# Substitutions in a nanobody against Ribonuclease VapC

A phenylalanine presents its aromatic ring from a helix of the bacterial Ribonuclease VapC, our target. Around it lies a mostly helical site, where nonpolar patches mix with charged side chains. The binder is a nanobody of 119 residues. All structures and binding effects described here come from computation, and none has been measured.

Target sequence: MFIETSVVIAVLAGEEDAADWSRRIGQASIRITSPLVVLEAAMRLSSKLVVEPLFAEKAIEEFLREAEIEVVPIEIGDAKLAIQAFSNYGKGRGHPAQLNLADCLSYASAKSRGMPLLYKGKDFSHTDLA

Starting nanobody: QVQLVESGGGLVQAGGSLRLSCAASGYTSGIFFNGWYRQAPGKERELVAGIIVRDGLTYYADSVKGRFTISRDNAKNTVYLQMNSLKPEDTAVYYCAALSFRGGAGYYWGQGTQVTVSS

In silico complex, binder last:
Amino acid sequence: MFIETSVVIAVLAGEEDAADWSRRIGQASIRITSPLVVLEAAMRLSSKLVVEPLFAEKAIEEFLREAEIEVVPIEIGDAKLAIQAFSNYGKGRGHPAQLNLADCLSYASAKSRGMPLLYKGKDFSHTDLA
Amino acid sequence: QVQLVESGGGLVQAGGSLRLSCAASGYTSGIFFNGWYRQAPGKERELVAGIIVRDGLTYYADSVKGRFTISRDNAKNTVYLQMNSLKPEDTAVYYCAALSFRGGAGYYWGQGTQVTVSS
């Protein structure tokens, strides 16, 4: 299962559904994310909670350790899949999914490994990984 | 599961000090983050101070830097908030929080303790 940025934020920002997301992560046998998710989560968490990005990074690192989530590399093959995802689902491409840069790479990372996405919101709900 | 109980709130004059305590019970070995949040009437809940359990790294909101100190007694599973130089704008219900993944994943909250700072 690929853990997407929106889920990391829901847990670490203490959103009302944080406990439900934590339970769903715990039910997965294989848990992965990417370096881009770590960066995006640090940026969004620091903005949302008004904390320094390096403190947000430390909180994310502890969460990944406790949840046994492996950070897998982004590879050149992921770029090709991300470009396809942008073509099919990208923001401004006339598709309801409206995937941004980070979404396209998260899509590619899950797709290349044959894994489902764990995500909050509707960005991926109109993709073939819904 | 984790249960959190706050104490130490009350009424204090501006410039005064209070020390809040938060005792954790249940499956406490999985706690990796503690925070103190506050909520004033008509405002959203905000993170005031945080501590990473493993290395003791701390965070403070700009509004409290230099006045508040978070600390943790690992042996007692208790987190503290020392609040100095209190201002009327610090008046709020203060909530202790713990984030755990192992042994009962989730975000856990205390019931809150009232802090009132009179001018």

Residues are numbered sequentially along each chain, with no antibody numbering scheme. Each step alters the nanobody and is compared with the running best, which at first is the starting design.

## Step 1: Tyr107Trp

How would you rate Tyr107Trp for predicted affinity: positive, negative or null? Positive, most likely.

In CDR3, tyrosine lies against the target's Leu12, Ala13 and Gly14. Tryptophan keeps the Gly14 contact and hydrogen-bonds to the backbone of the target's Val11, which plausibly anchors the loop. Elsewhere, binder Asp55 gains a salt bridge to target Lys58, while binder Arg54 loses its bridge to target Glu62. Trp107 is carried forward.

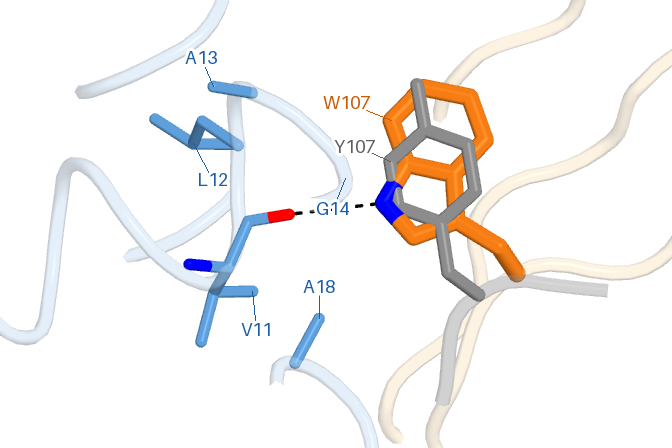
Tyr107Trp beside target Val11, Leu12, Ala13, Gly14 and Ala18, with the old side chain in gray, the new in orange and target residues in blue. Throughout, dashed lines are the polar contacts of just the one model drawn; a bond that most other predictions lack is treated as absent in the text.

## Step 2: Arg102Leu

What does Arg102Leu do to binding? It is predicted to weaken it greatly.

Arg102, in CDR3, forms a salt bridge with the target's Glu66. Leucine has no charge to offer that carboxylate, a likely reason why the variant has no reliable modelled complex. Arg102 stays.

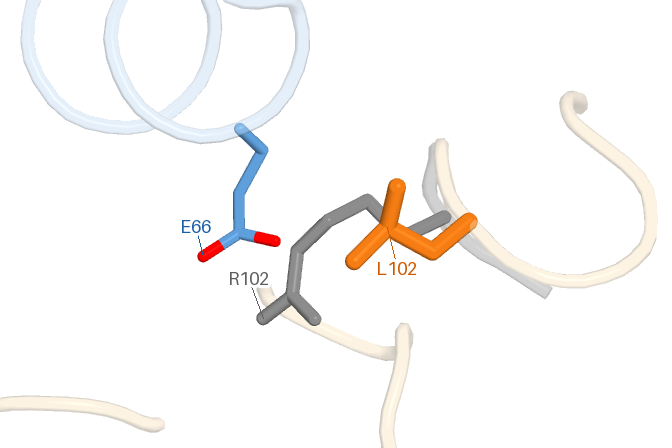
Arg102Leu with the target's Glu66.

## Step 3: Ile52Lys

Is the Ile52Lys variant better, worse or the same as the running best? Far worse, in predicted binding.

Ile52, in CDR2, nestles against the target's Phe55, Lys58, Ala59 and Glu62. With lysine, the nanobody cannot be placed with confidence. Despite the charged neighbours, this spot probably suits a nonpolar group resting on the ring and the side-chain carbons. Ile52 stays.

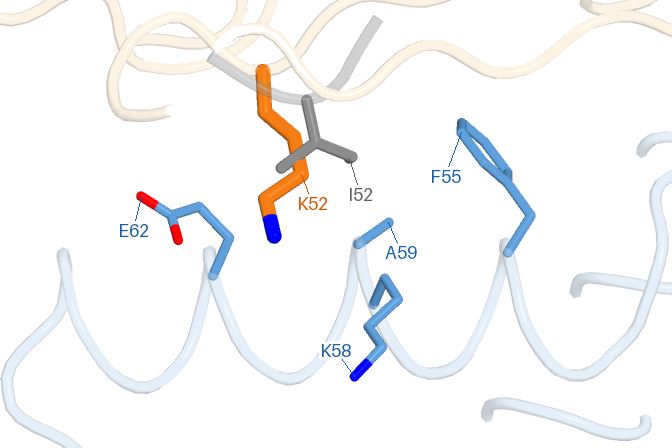
Ile52Lys among target Phe55, Lys58, Ala59 and Glu62.

## Step 4: Gly30Tyr and Phe101Trp

Are Gly30Tyr and Phe101Trp together positive, negative or null for predicted affinity? Negative, most likely.

In CDR1, Tyr30 only grazes the target's Glu66, as glycine does. In CDR3, Trp101 keeps phenylalanine's contacts with target Ser22, Ile25, Phe63, Glu66 and Ala67, and adds a hydrogen bond to the Glu66 backbone.

Around them, binder Arg102 switches from target Glu66 to Glu68, binder Ile52 loses target Lys58, and binder Arg54 regains its Glu62 bridge. These shifts may outweigh the new bond, but neither substitution can be blamed alone. Both are dropped.

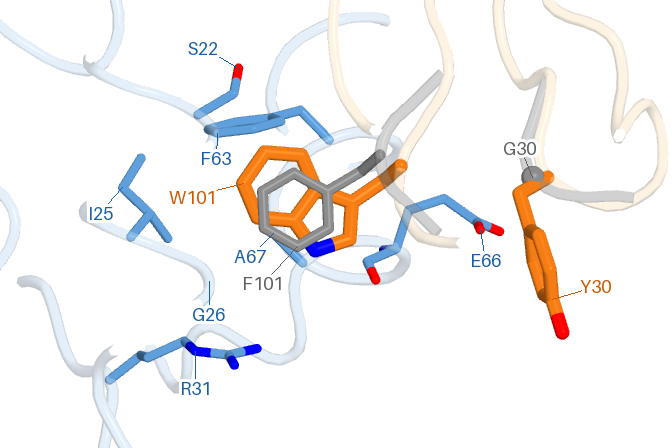
Phe101Trp and Gly30Tyr with target Ser22, Ile25, Gly26, Arg31, Phe63, Glu66 and Ala67.

## Step 5: Ile52Leu and Leu99Arg

What do Ile52Leu and Leu99Arg do to binding? The prediction is a severe weakening.

No dependable complex emerges. Leucine changes the branching of the side chain beside the target's Phe55 and Ala59, while arginine puts a charge where Leu99, in CDR3, touches the target's nonpolar Leu12. Either could be responsible, and neither is kept.

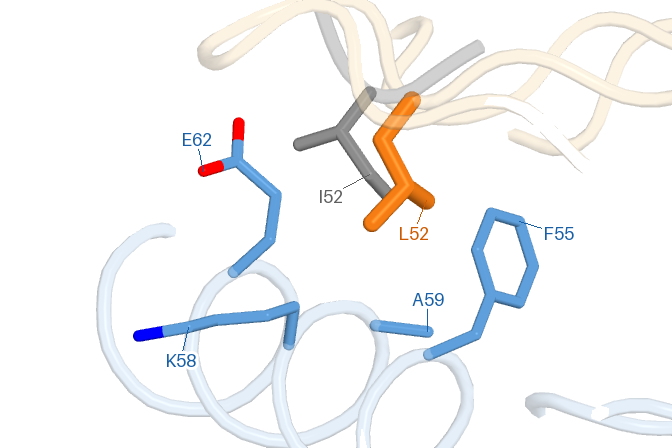
Ile52Leu beside target Phe55, Lys58, Ala59 and Glu62.

## Step 6: Arg102Thr

Does Arg102Thr bind better, worse or the same as the running best? Much worse, by prediction.

Short, uncharged threonine makes no lasting contact with the target, so the salt bridge to Glu66 disappears. The bridge from binder Asp55 to target Lys58 goes too. Polarity alone seems no replacement for arginine's reach and charge, and Arg102 stays.

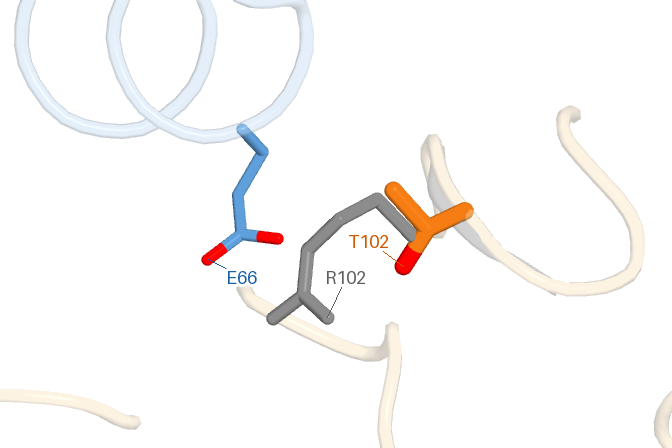
Arg102Thr near the target's Glu66.

## Step 7: Arg54Trp and Arg102Tyr

How do Arg54Trp and Arg102Tyr rate for predicted affinity? Strongly negative, most likely.

Arg54, in CDR2, lies along the target's Glu62 and Arg65, close to the latter's like charge, while Arg102 pairs with the target's Glu66. With aromatic rings at both positions, the binding arrangement becomes uncertain. Removing positive charge opposite these glutamates may explain it, though the two effects cannot be separated. Both arginines stay.

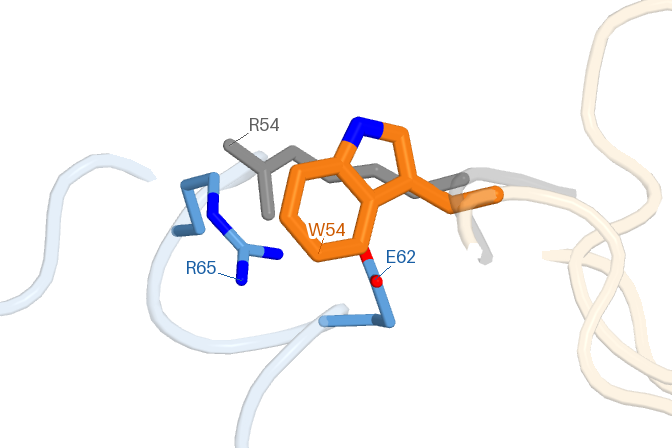
Arg54Trp with target Glu62 and Arg65.

## Step 8: Arg102Lys

What happens to binding with Arg102Lys? It is expected to weaken.

Lysine keeps the charge but only brushes the target's Glu66 and Glu68, bridging to neither. Binder Arg54 recovers its bridge to target Glu62, without making up the loss. Lysine costs less than leucine or threonine, suggesting that charge helps and that arginine's longer, forked side chain helps further. Arg102 stays.

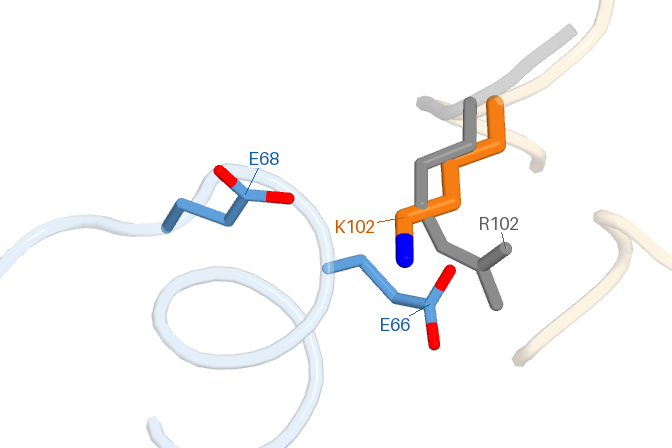
Arg102Lys with target Glu66 and Glu68.

## Step 9: Arg54Lys

Is the Arg54Lys variant better, worse or the same as the running best? Its predicted binding is far worse.

Lysine still touches the target's Glu62, but gives up arginine's packing against Arg65 while remaining near that positive charge. Binder Arg102 gains a bridge to target Glu68. The flat end of arginine may fit here in a way lysine cannot, although the contacts hardly explain so large a drop. Arg54 stays.

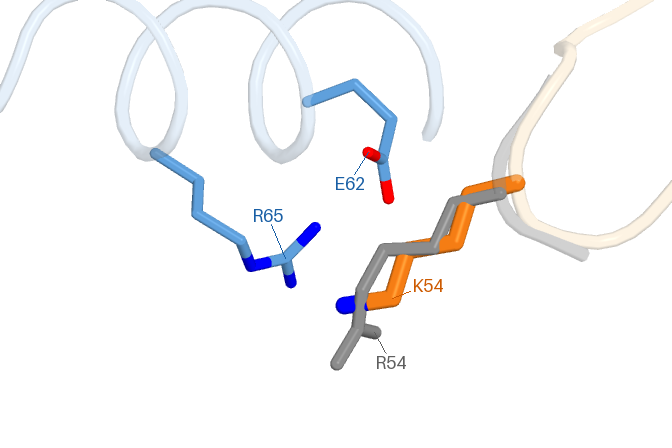
Arg54Lys beside target Glu62 and Arg65.

## Step 10: Arg54Tyr

Would you call Arg54Tyr positive, negative or null for predicted affinity? Very negative, most likely.

Tyrosine rests on both Glu62 and Arg65 of the target and removes the like-charge pairing, but the bridge from binder Asp55 to target Lys58 is lost. With lysine also faring badly, the inference is that this position needs arginine's charge and shape together. Arg54 stays.

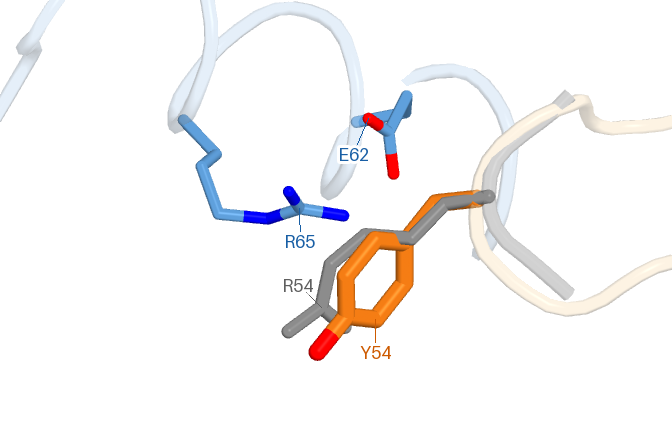
Arg54Tyr beside target Glu62 and Arg65.

## Step 11: Gly106Pro

What does Gly106Pro do to binding? It strengthens it, according to the prediction.

Glycine at this CDR3 position has no consistent contact with the target. Proline settles against the target's Val11, Ala18, Ala19 and Ser22. Its compact ring seems to suit these small side chains and may also stiffen the loop. Binder Arg54 regains its bridge to target Glu62, while binder Leu99 leaves target Leu12. Pro106 joins Trp107 in the running best.

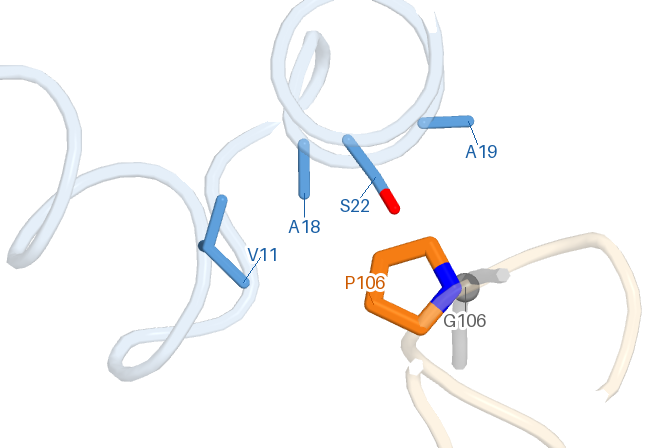
Gly106Pro with target Val11, Ala18, Ala19 and Ser22.

## Step 12: Trp107Tyr

Is Trp107Tyr better, worse or the same as the running best? Worse, as modelled.

Trp107 now touches the target's Leu12 and Gly14 and hydrogen-bonds to the Val11 backbone. Tyrosine touches Ala13 and Gly14 without that bond, and binder Arg102 loses its bridge to target Glu66. The reversal agrees with step 1, supporting a role for tryptophan's hydrogen bond. Trp107 stays.

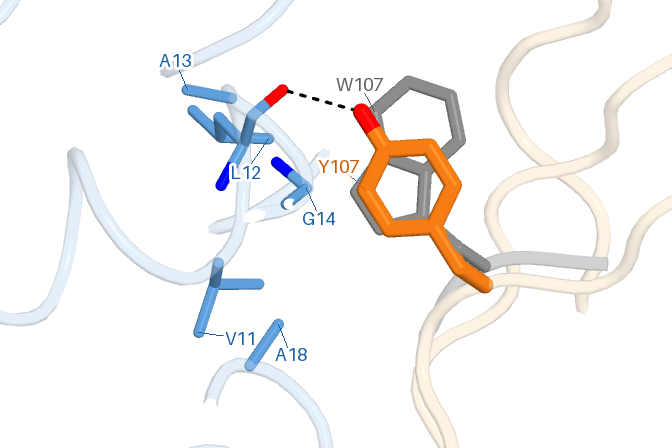
Trp107Tyr with target Val11, Leu12, Ala13, Gly14 and Ala18.

## Step 13: Pro106Tyr and Trp107Glu

How would you rate Pro106Tyr with Trp107Glu for predicted affinity? Heavily negative, most likely.

The model finds no trustworthy placement. Tyrosine may be too bulky for proline's spot by the target's Ala18 and Ala19, and glutamate replaces the ring on the target's Leu12 with a charge that cannot donate a hydrogen bond to Val11. Their separate costs are unknown, and both are dropped.

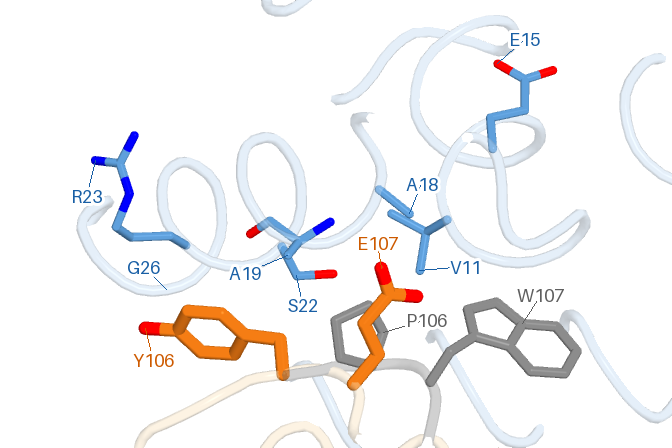
Pro106Tyr and Trp107Glu with target Val11, Glu15, Ala18, Ala19, Ser22, Arg23 and Gly26.

## Step 14: Ile52Glu

What does Ile52Glu do to binding? It is computed to weaken it sharply.

Glutamate might pair with the target's Lys58, but it would also have to sit by Phe55, Ala59 and the like-charged Glu62, as isoleucine does. No convincing complex results. Both signs of charge fare badly here, which points to a need for nonpolar packing. Ile52 stays.

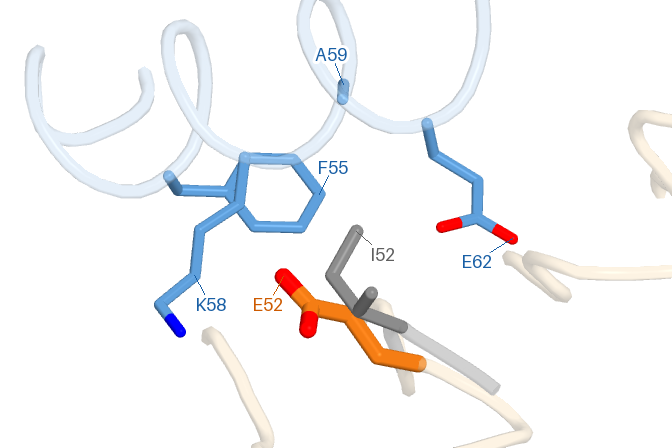
Ile52Glu among target Phe55, Lys58, Ala59 and Glu62.

## Step 15: Ile52Tyr and Pro106Asn

Is the variant with Ile52Tyr and Pro106Asn better, worse or the same as the running best? Far worse, the prediction says.

Tyr52 keeps isoleucine's partners and adds hydrogen bonds to the target backbone at Phe55 and Ala59. Asn106 retains only Val11 from proline's patch. Binder Leu47 reaches target Phe55, but the binder's Phe32, Arg54 and Leu57 lose their packing on target Leu12, Glu62 and Phe55, respectively. Binder Asp55 also nears the like charge of Glu62.

The new bonds apparently cannot offset this wider disruption, whichever substitution causes it. Neither is kept.

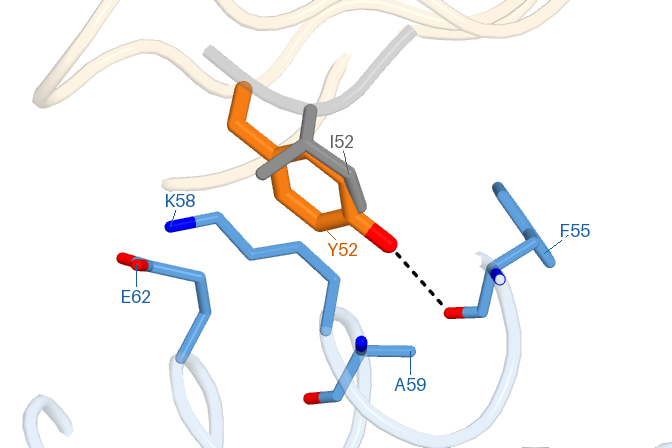
Ile52Tyr among target Phe55, Lys58, Ala59 and Glu62.

## Step 16: Gly30Arg and Tyr59Thr

Are Gly30Arg and Tyr59Thr together positive, negative or null for predicted affinity? Positive, most likely.

Where glycine only skims the target's Glu66, Arg30 forms a salt bridge with it. In CDR2, Thr59 keeps tyrosine's contact with target Phe55, but gives up Val51 and a hydrogen bond to the Val50 backbone. The new charge pair is an appealing explanation, though neither substitution is tested alone. Both enter the running best.

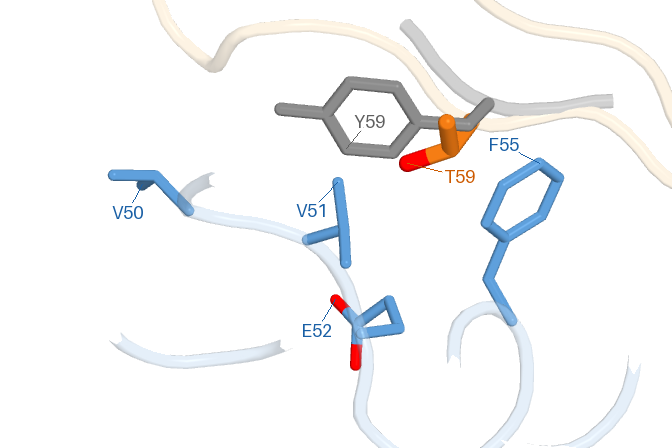
Tyr59Thr with target Val50, Val51, Glu52 and Phe55.

## Step 17: Gly50Tyr

What effect does Gly50Tyr have on binding? It is predicted to weaken it.

The binder's Gly50, in CDR2, scarcely reaches the target's Phe55. Tyrosine rests on both Phe55 and Val51, and binder Thr59 also picks up Val51, but binder Phe32 loses target Leu12. The added bulk may nudge the nanobody away from a more useful contact. Gly50 stays.

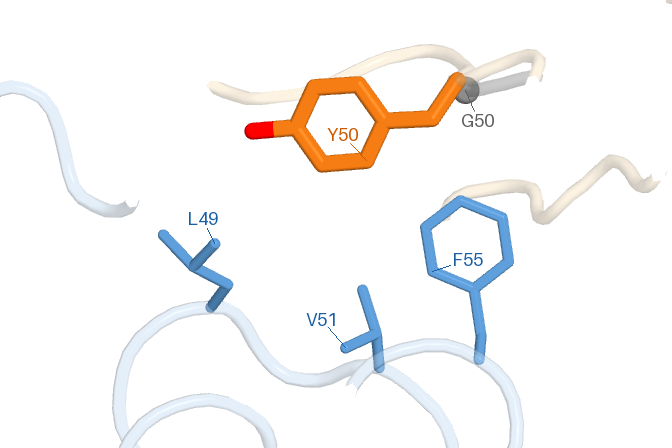
Gly50Tyr with target Leu49, Val51 and Phe55.

## Step 18: Phe33Tyr

Is Phe33Tyr better, worse or the same as the running best? About the same, in predicted binding.

Either ring at this CDR1 position lies against the target's Phe55, so the hydroxyl seems to be tolerated. Binder Thr59 gains a hydrogen bond to target Glu52, with no evident benefit. Phe33 stays.

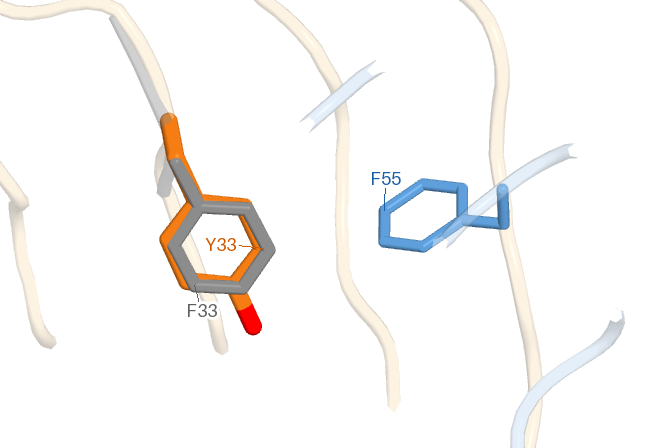
Phe33Tyr beside the target's Phe55.

## The final design

The overall best is the design from step 16, carrying Gly30Arg, Tyr59Thr, Gly106Pro and Tyr107Trp. It is predicted to bind far better than the starting design, and its interface is modelled with confidence.

Final nanobody: QVQLVESGGGLVQAGGSLRLSCAASGYTSRIFFNGWYRQAPGKERELVAGIIVRDGLTTYADSVKGRFTISRDNAKNTVYLQMNSLKPEDTAVYYCAALSFRGGAPWYWGQGTQVTVSS

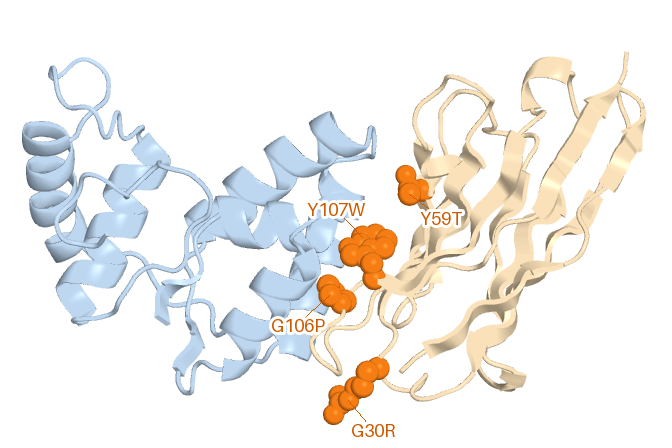
The whole final complex, with the target in pale blue, the binder in pale orange and the side chains that differ from the start as orange spheres.

## What this target wants from a binder

Around the target's Phe55, the predictions favor close packing by the binder's Phe33, Ile52, Leu57 and Thr59. Position 33 accepts phenylalanine or tyrosine, position 52 does best with nonpolar isoleucine, and position 50 prefers glycine to tyrosine. The binder's Phe32 spans target Leu12 and Phe63, and Phe101 covers the patch around Ile25 and Ala67, though neither is varied alone.

Near the target's Val11, they favor compact proline at binder position 106 and tryptophan at 107, whose ring can both pack and donate a hydrogen bond to the backbone.

Opposite the target's glutamates, they favor arginine: Arg54 for Glu62 and, judging from a paired substitution, Arg30 for Glu66. Every replacement of Arg102 also lowers predicted binding, although its own salt bridge is not among the final contacts.

The predictions argue against a charge at binder position 52, against lysine or uncharged stand-ins for Arg54 and Arg102, and against bulk that gains local contacts while loosening those elsewhere.